Side-chain requirements of a minibinder against an archaeal FeoA domain

An aspartate near the end of the target chain places a negative charge beside a patch of valines and isoleucines, so that a binder meets polar and nonpolar chemistry side by side. The target is a ferrous iron transporter FeoA domain-containing protein from Pyrodictium occultum, and the sequence used may be one domain of it.

Target sequence: MVDEILRRPDPSGRYVIVVRRTSTSWEELKKLLKGYGLEVEEAGDVVILRTRSRRIAREVALQALKMGILDSG

Starting design: EKEINYRFRFEDGKLKLIKGEKASEEILEIVRKYAEKLEKEYKKKDVDGYTRKEVKLKDGRLIIAYFVIYPIKGKHRIAIYVRVLKQ

The binder has 87 residues and meets the target mainly through its strands. Its Y50, Y66, V68 and Y81 cover the patch formed by target V16, V18, V46 and I48, while its R7, K19 and R52 pair with target D71, D45 and E41, respectively. All structures and all changes in binding are computed, and none has been checked by experiment. Each trial starts from the best design so far and is compared with it, and mutations carry forward only where stated.

Trial 1. Y70R replaces a strand 4 tyrosine that rests on target I5 and S72 and hydrogen bonds to the backbone of S72 and G73. Predicted binding is stronger, and the mutation is kept. The arginine stays against target I5 but bonds to the backbone of I5 and V16, while binder Y50 and R77 lose hydrogen bonds. A long side chain with several donors probably suits these backbone carbonyls well enough to outweigh the losses.

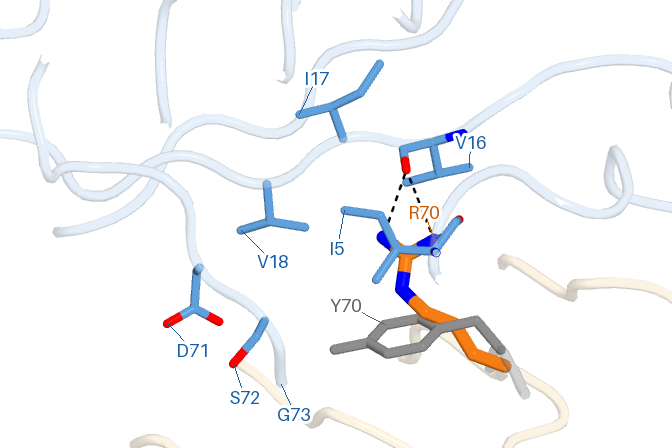
Y70R near target I5, V16, S72 and G73, with the old side chain gray, the new one orange and target residues blue. Here and below, any dashes link polar atoms that lie close in one sampled model; a bond that most other predictions lack is treated as absent in the text.

Trial 2. R77Q alters a strand 5 arginine that only grazes target S72 and G73. The result is a predicted loss. Glutamine still brushes S72, and so small a change in contact explains little. Because G73 ends the target sequence, a positive charge nearby may help at a distance.

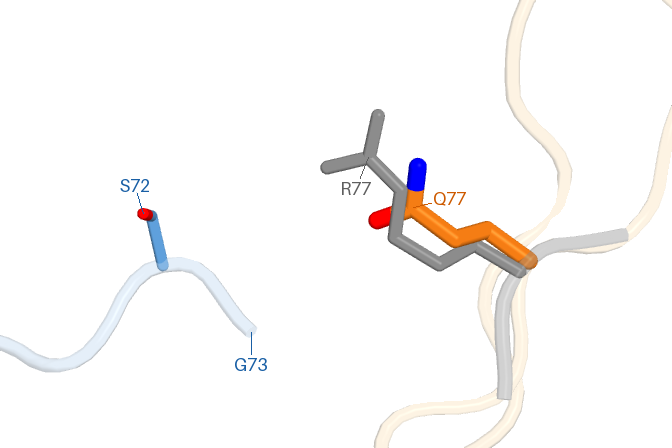
R77Q beside target S72 and G73.

Trial 3. A79G removes the methyl group with which strand 5 touches target G73. The mutation is predicted to be neutral, and alanine stays. Glycine hardly reaches G73, but binder R9 and R77 close in on that residue and may compensate.

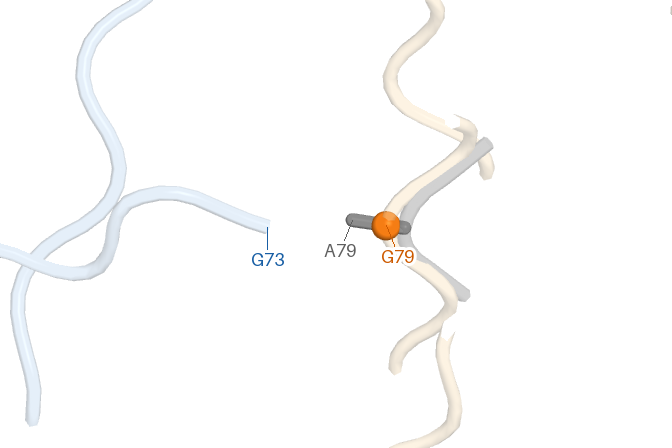
A79G beside target G73.

Trial 4. R7Q+D46A+Y50I+R77V changes the binder's salt-bridge partners for target D71 and R8, the tyrosine lying across target V16, I48 and R50, and the arginine near the target's end. Predicted binding is much weaker. Binder Q7 hydrogen bonds to target D71, I50 no longer reaches target V16, and A46 and V77 make no lasting contact. Binder D48 and R70 also release target P9 and I5, respectively. Lost charge pairing and thinner packing may both contribute, but their shares cannot be separated.

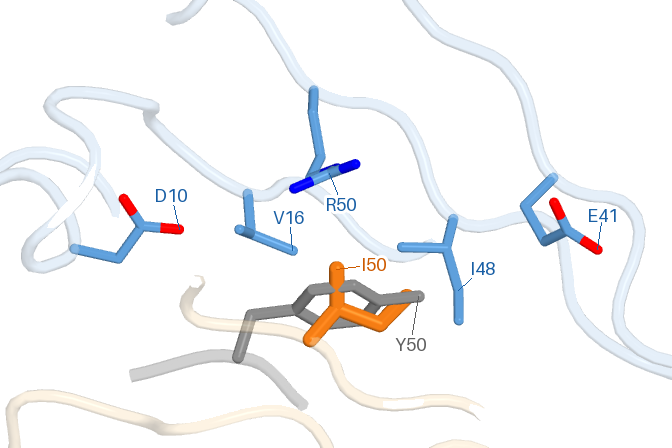
Y50I among target V16, E41, I48 and R50.

Trial 5. K19E+Y66F+R70G+A79L involves the lysine paired with target D45, the tyrosine bonded to target E41, the arginine on the backbone of target I5 and V16, and the alanine against target G73. A large predicted loss follows. The model cannot place this binder reliably, so there are no new contacts to interpret and no single mutation can be blamed.

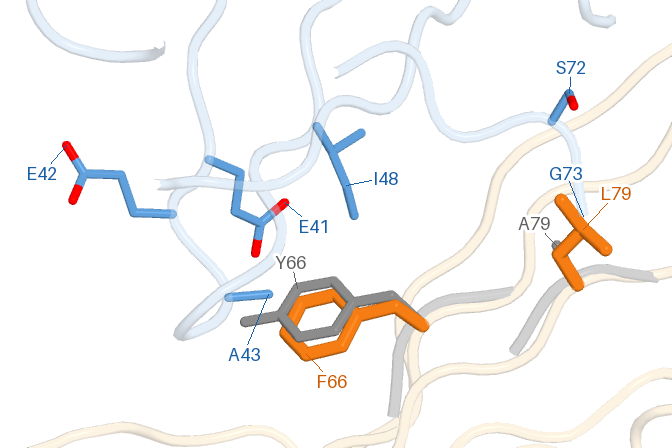
Y66F+A79L with target E41, A43, I48 and G73.

Trial 6. R7H replaces a strand 1 arginine that forms a salt bridge with target D71 but also lies near the positive target R20. Predicted binding is essentially unchanged, and the mutation is set aside. Histidine settles against target G73 and bonds to its backbone. This contact, together with relief from repulsion, plausibly balances the missing salt bridge.

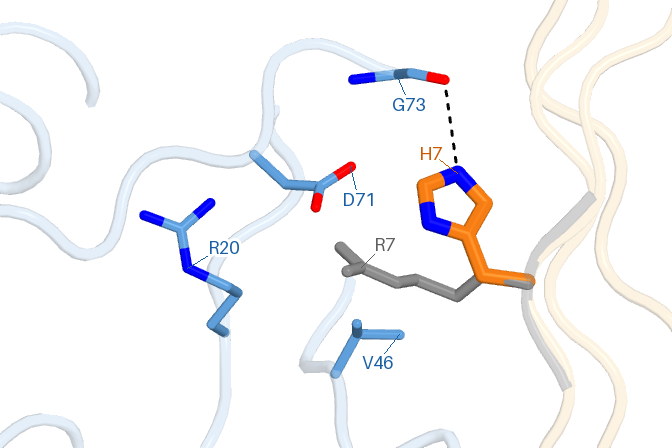
R7H with target R20, D71 and G73.

Trial 7. K19E reverses the charge of the strand 2 lysine that pairs with target D45. It is predicted to be deleterious. The glutamate now sits close to that same aspartate, and since no other contact changes, the likely cause is an attraction turned into a repulsion.

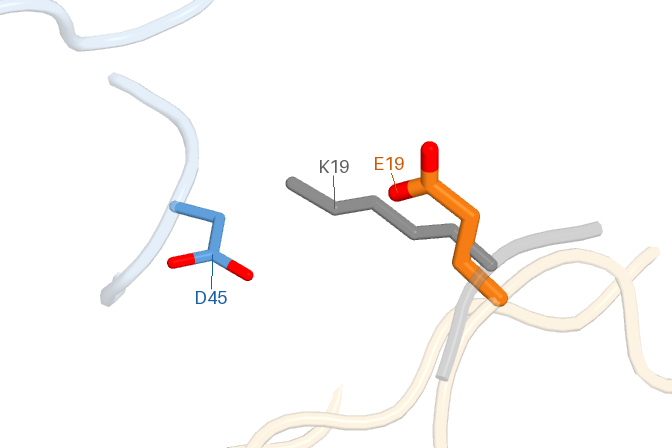
K19E opposite target D45.

Trial 8. Y42L+D48Q+R70Y+R83T spans the interface. In order, the old residues touch target P11, the R8 to D10 loop, I5 and V16, and the A43 and G44 turn. Predicted binding is weaker. Binder Q48 finds the backbone of target V16, but L42 leaves the interface, T83 scarcely reaches the turn, and Y70 lies against target M1. Reversing the first trial's mutation may account for part of the loss, although the shorter side chains at 42 and 83 could matter too.

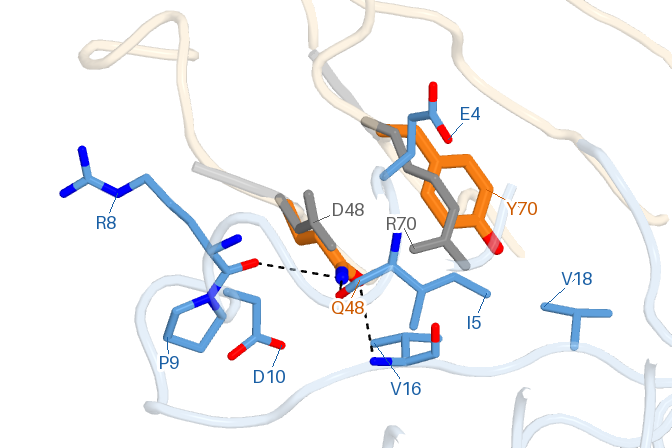
D48Q+R70Y with target I5, R8, P9, D10 and V16.

Trial 9. R7H+A23P+V47T+D48N changes the arginine paired with target D71, a loop alanine with no stable target contact, a valine skimming target R8, P9 and P11, and an aspartate that touches target R8 and D10 and shares a backbone hydrogen bond with P9. The set gives a predicted gain and is carried forward whole. Binder H7 again meets target G73, N48 bonds to the backbone of target I5 and R8, and R70 gives up its bond to I5. Contacts at binder positions 23 and 47 change little. Since R7H alone is neutral, D48N is an attractive explanation: an amide can donate hydrogen bonds and brings no negative charge toward target D10. No variant isolates it, however.

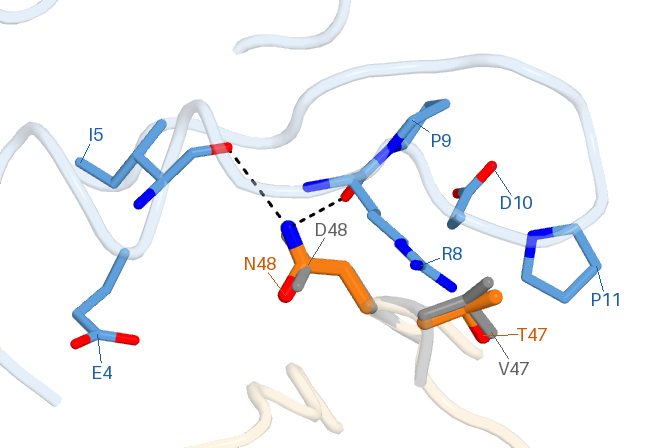
V47T+D48N along target I5, R8, P9, D10 and P11.

Trial 10. R9M+Y42F+R70K+R77Y replaces binder R9 and R70, which bond to the backbone of target G73 and V16, along with Y42 and R77, which lightly touch target P11 and the chain end. The combination is predicted to be deleterious. Binder F42 and Y77 make closer contact than their predecessors, but M9 and K70 lose the backbone bonds, and H7 shifts from target G73 to D45. Lysine may be unable to reproduce arginine's hydrogen-bond geometry at 70, though it is not tested alone.

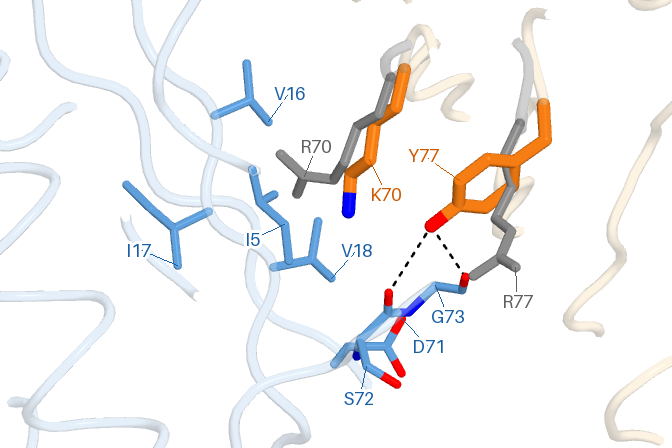
R70K+R77Y with target I5, V16, S72 and G73.

Trial 11. D46G removes a loop side chain that now makes only glancing contact with target R7 and R8. There is no appreciable predicted change, and aspartate is retained. Glycine bonds to target R8 through its backbone, which suggests that the acidic side chain is dispensable in this setting.

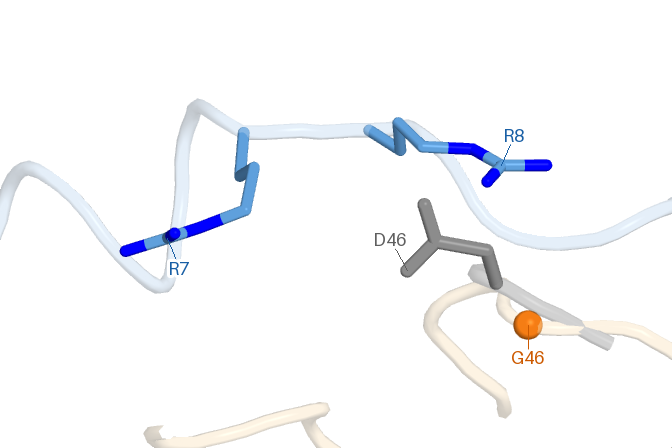
D46G beside target R7 and R8.

Trial 12. N5E+K19E+N48W+Y66H alters binder N5 and K19, both partners of target D45, the asparagine bonded to the backbone of target I5 and R8, and the tyrosine bonded to target E41. Predicted binding is far weaker. Both new glutamates lie near D45, and binder H66 keeps its packing but not its hydrogen bond. Binder W48 lies against target I5, R8 and V16, while V68 and R70 lose hold of V16. Repulsion at D45 probably contributes, as in trial 7, and the bulky tryptophan may displace its neighbours.

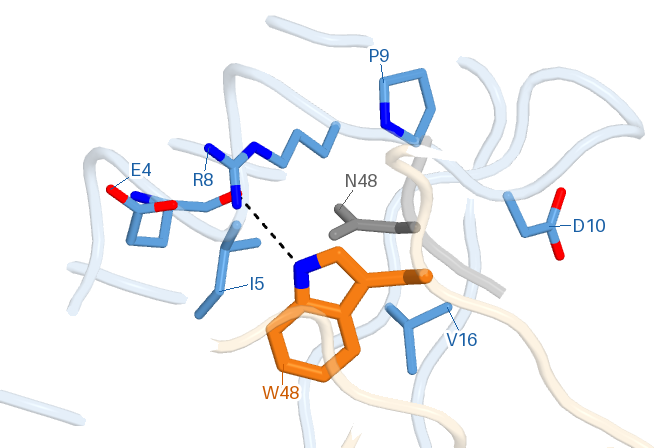
N48W among target E4, I5, R8 and V16.

Trial 13. N48Q lengthens the loop amide that bonds to the backbone of target I5 and R8. The mutation is predicted to be neutral and is not adopted. Glutamine preserves those bonds and adds packing against target I5 and D10 and a backbone bond with R8, while target E41 switches its hydrogen bond from binder Y66 to Y50. Either amide seems adequate, and the added contacts bring no evident benefit.

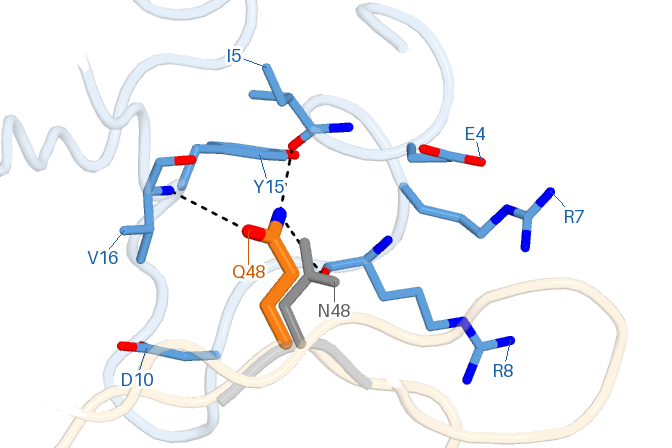
N48Q with target I5, R8 and D10.

Trial 14. R9E reverses the charge of a strand 1 arginine bonded to the backbone of target G73. Predicted binding stays about level, so arginine remains. The glutamate only brushes target S72, binder H7 turns toward target D45, and binder R70 picks up a bond to G73. This edge of the interface appears able to rearrange at little cost.

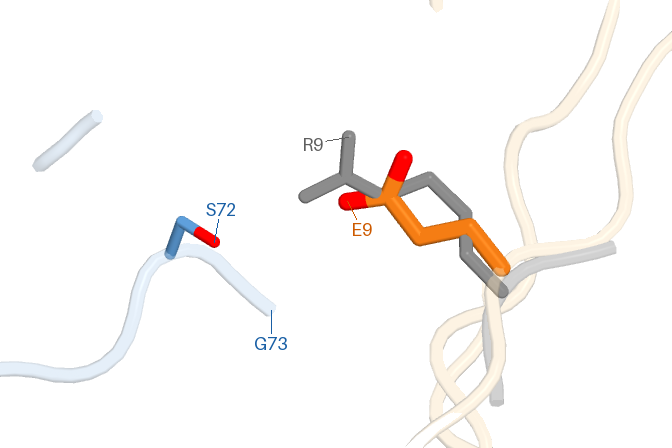
R9E near target S72 and G73.

Trial 15. Y66R replaces the strand 4 tyrosine that hydrogen bonds to target E41 and lies across E41, A43 and I48. The outcome is a predicted loss. Arginine forms a salt bridge with E41 but leaves I48, and binder R83 comes away from target A43 and G44. The new charge pair apparently cannot replace the ring's packing, perhaps because binder R52 already offers E41 a positive partner.

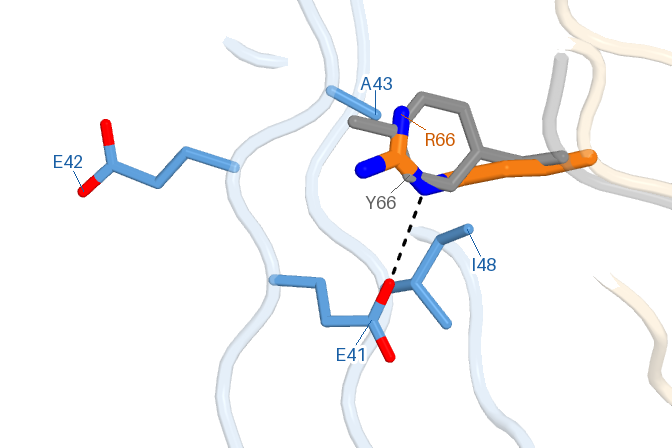
Y66R with target E41, A43 and I48.

Trial 16. H7P+Y66R+R70Q+R77E changes the histidine on target G73, the same tyrosine over target E41, the arginine bonded to target V16, and the arginine near the chain end. The set is predicted to be strongly deleterious. Binder R66 pairs with E41 and here reaches target I48, and Q70 keeps the V16 bond, but P7 and E77 have no stable contact and Y81 loses its packing against target D71. The loss exceeds that from Y66R alone, possibly because proline disturbs strand 1 or because position 77 turns negative.

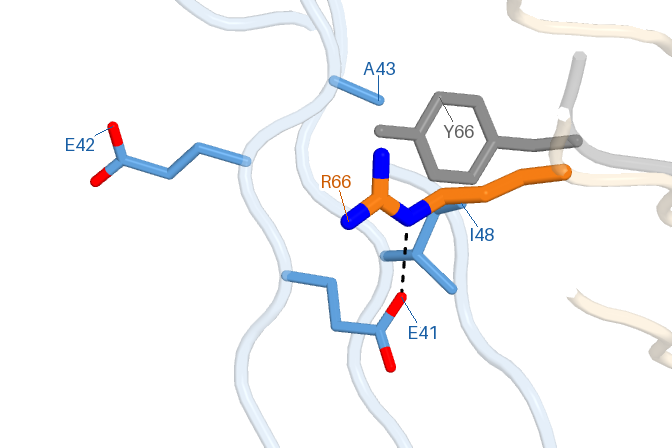
Y66R, one mutation of this set, with target E41, A43 and I48.

Trial 17. Y81E replaces the strand 5 tyrosine that covers target V18, V46 and D71 and hydrogen bonds to D71. The predicted loss is large. Glutamate keeps contact with V46 but leans toward target A43 and D45, bonding to the D45 backbone close to its negative charge. Binder H7 also leaves target G73. Uncovering nonpolar surface while adding an acid to an acidic neighbourhood is the probable cause.

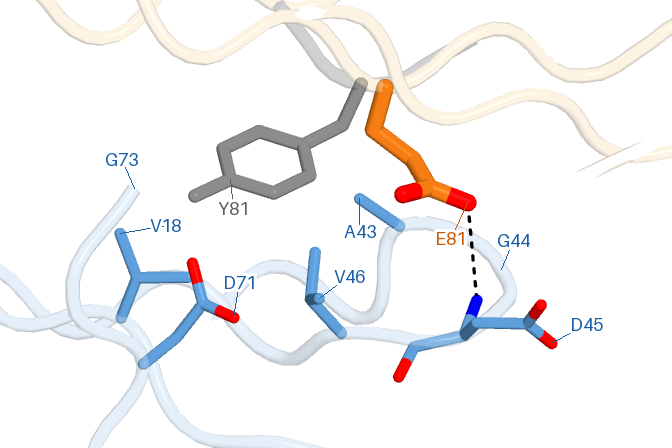
Y81E among target V18, D45, V46 and D71.

Trial 18. P71L changes a strand 4 proline in marginal contact with target E4 and R7. It is predicted to be beneficial and joins the best design so far. Leucine has no persistent target contact, so direct interactions do not explain the gain. Binder N48 trades its bond to target I5 for a backbone bond with P9. Proline fits strands poorly, and its removal may let this region settle more favorably.

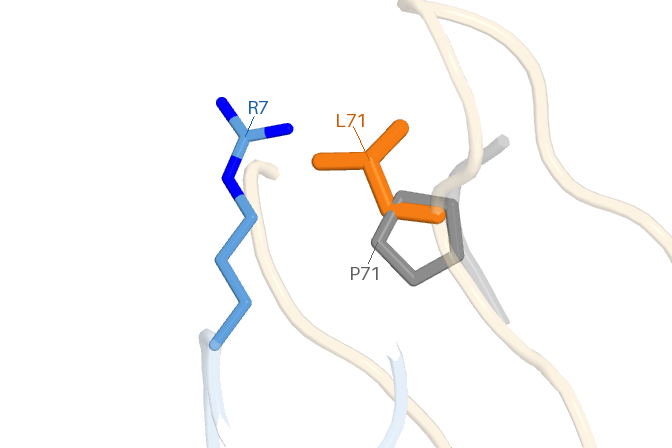
P71L near target R7.

Trial 19. Y81L puts an aliphatic side chain in place of the tyrosine spanning target V18, V46 and D71. Predicted binding is much weaker. Leucine reaches only V46, and binder H7 again loses target G73. Together with Y81E, this suggests that neither polarity nor hydrophobicity alone is enough, and that the position benefits from a broad ring ending in a hydrogen-bonding group.

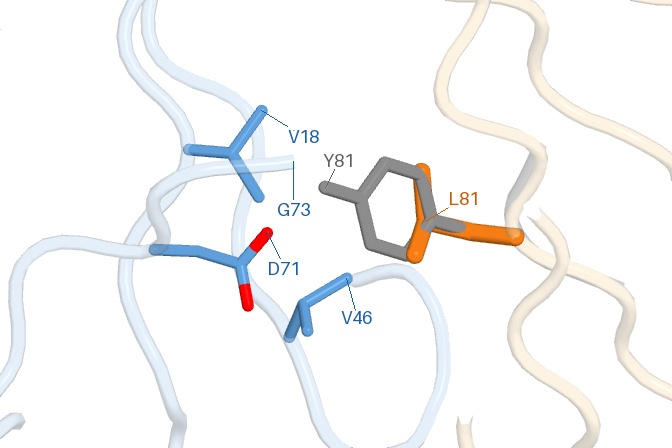
Y81L with target V18, V46, D71 and G73.

The best design overall is that of trial 18, which carries R7H+A23P+V47T+D48N+Y70R+P71L. Its predicted binding is far stronger than that of the starting design, and its interface is modelled with confidence.

Final design: EKEINYHFRFEDGKLKLIKGEKPSEEILEIVRKYAEKLEKEYKKKDTNGYTRKEVKLKDGRLIIAYFVIRLIKGKHRIAIYVRVLKQ

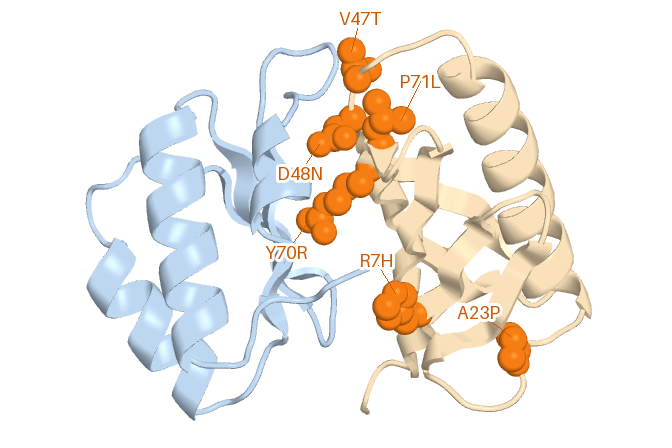
The final complex, with the target pale blue, the binder pale orange and side chains that differ from the start as orange spheres.

Against this target, the predictions favor aromatic cover for the nonpolar strand surface, with hydroxyl groups reaching the acids at its rim. The clearest case is binder Y81, over target V18 and V46 and bonded to D71, followed by binder Y66, over target A43 and I48 and bonded to E41. Binder Y50 and V68 complete this cover, though neither is tested alone. Around it, the predictions favor lysine at binder position 19 opposite target D45, arginine at 70 to reach the backbone of target V16, and arginine at 77 near the chain end. Either amide at binder position 48 suits the backbone around target R8, and leucine is preferred to proline at binder position 71.

Binder positions 7, 9, 46 and 79 each tolerate the single mutation tried there, and so offer some freedom. The predictions disfavor acids facing target D45, loss of the positive side chain at binder position 77, and above all the exchange of the central tyrosines for nonaromatic residues, even when the replacement is hydrophobic or gains a salt bridge.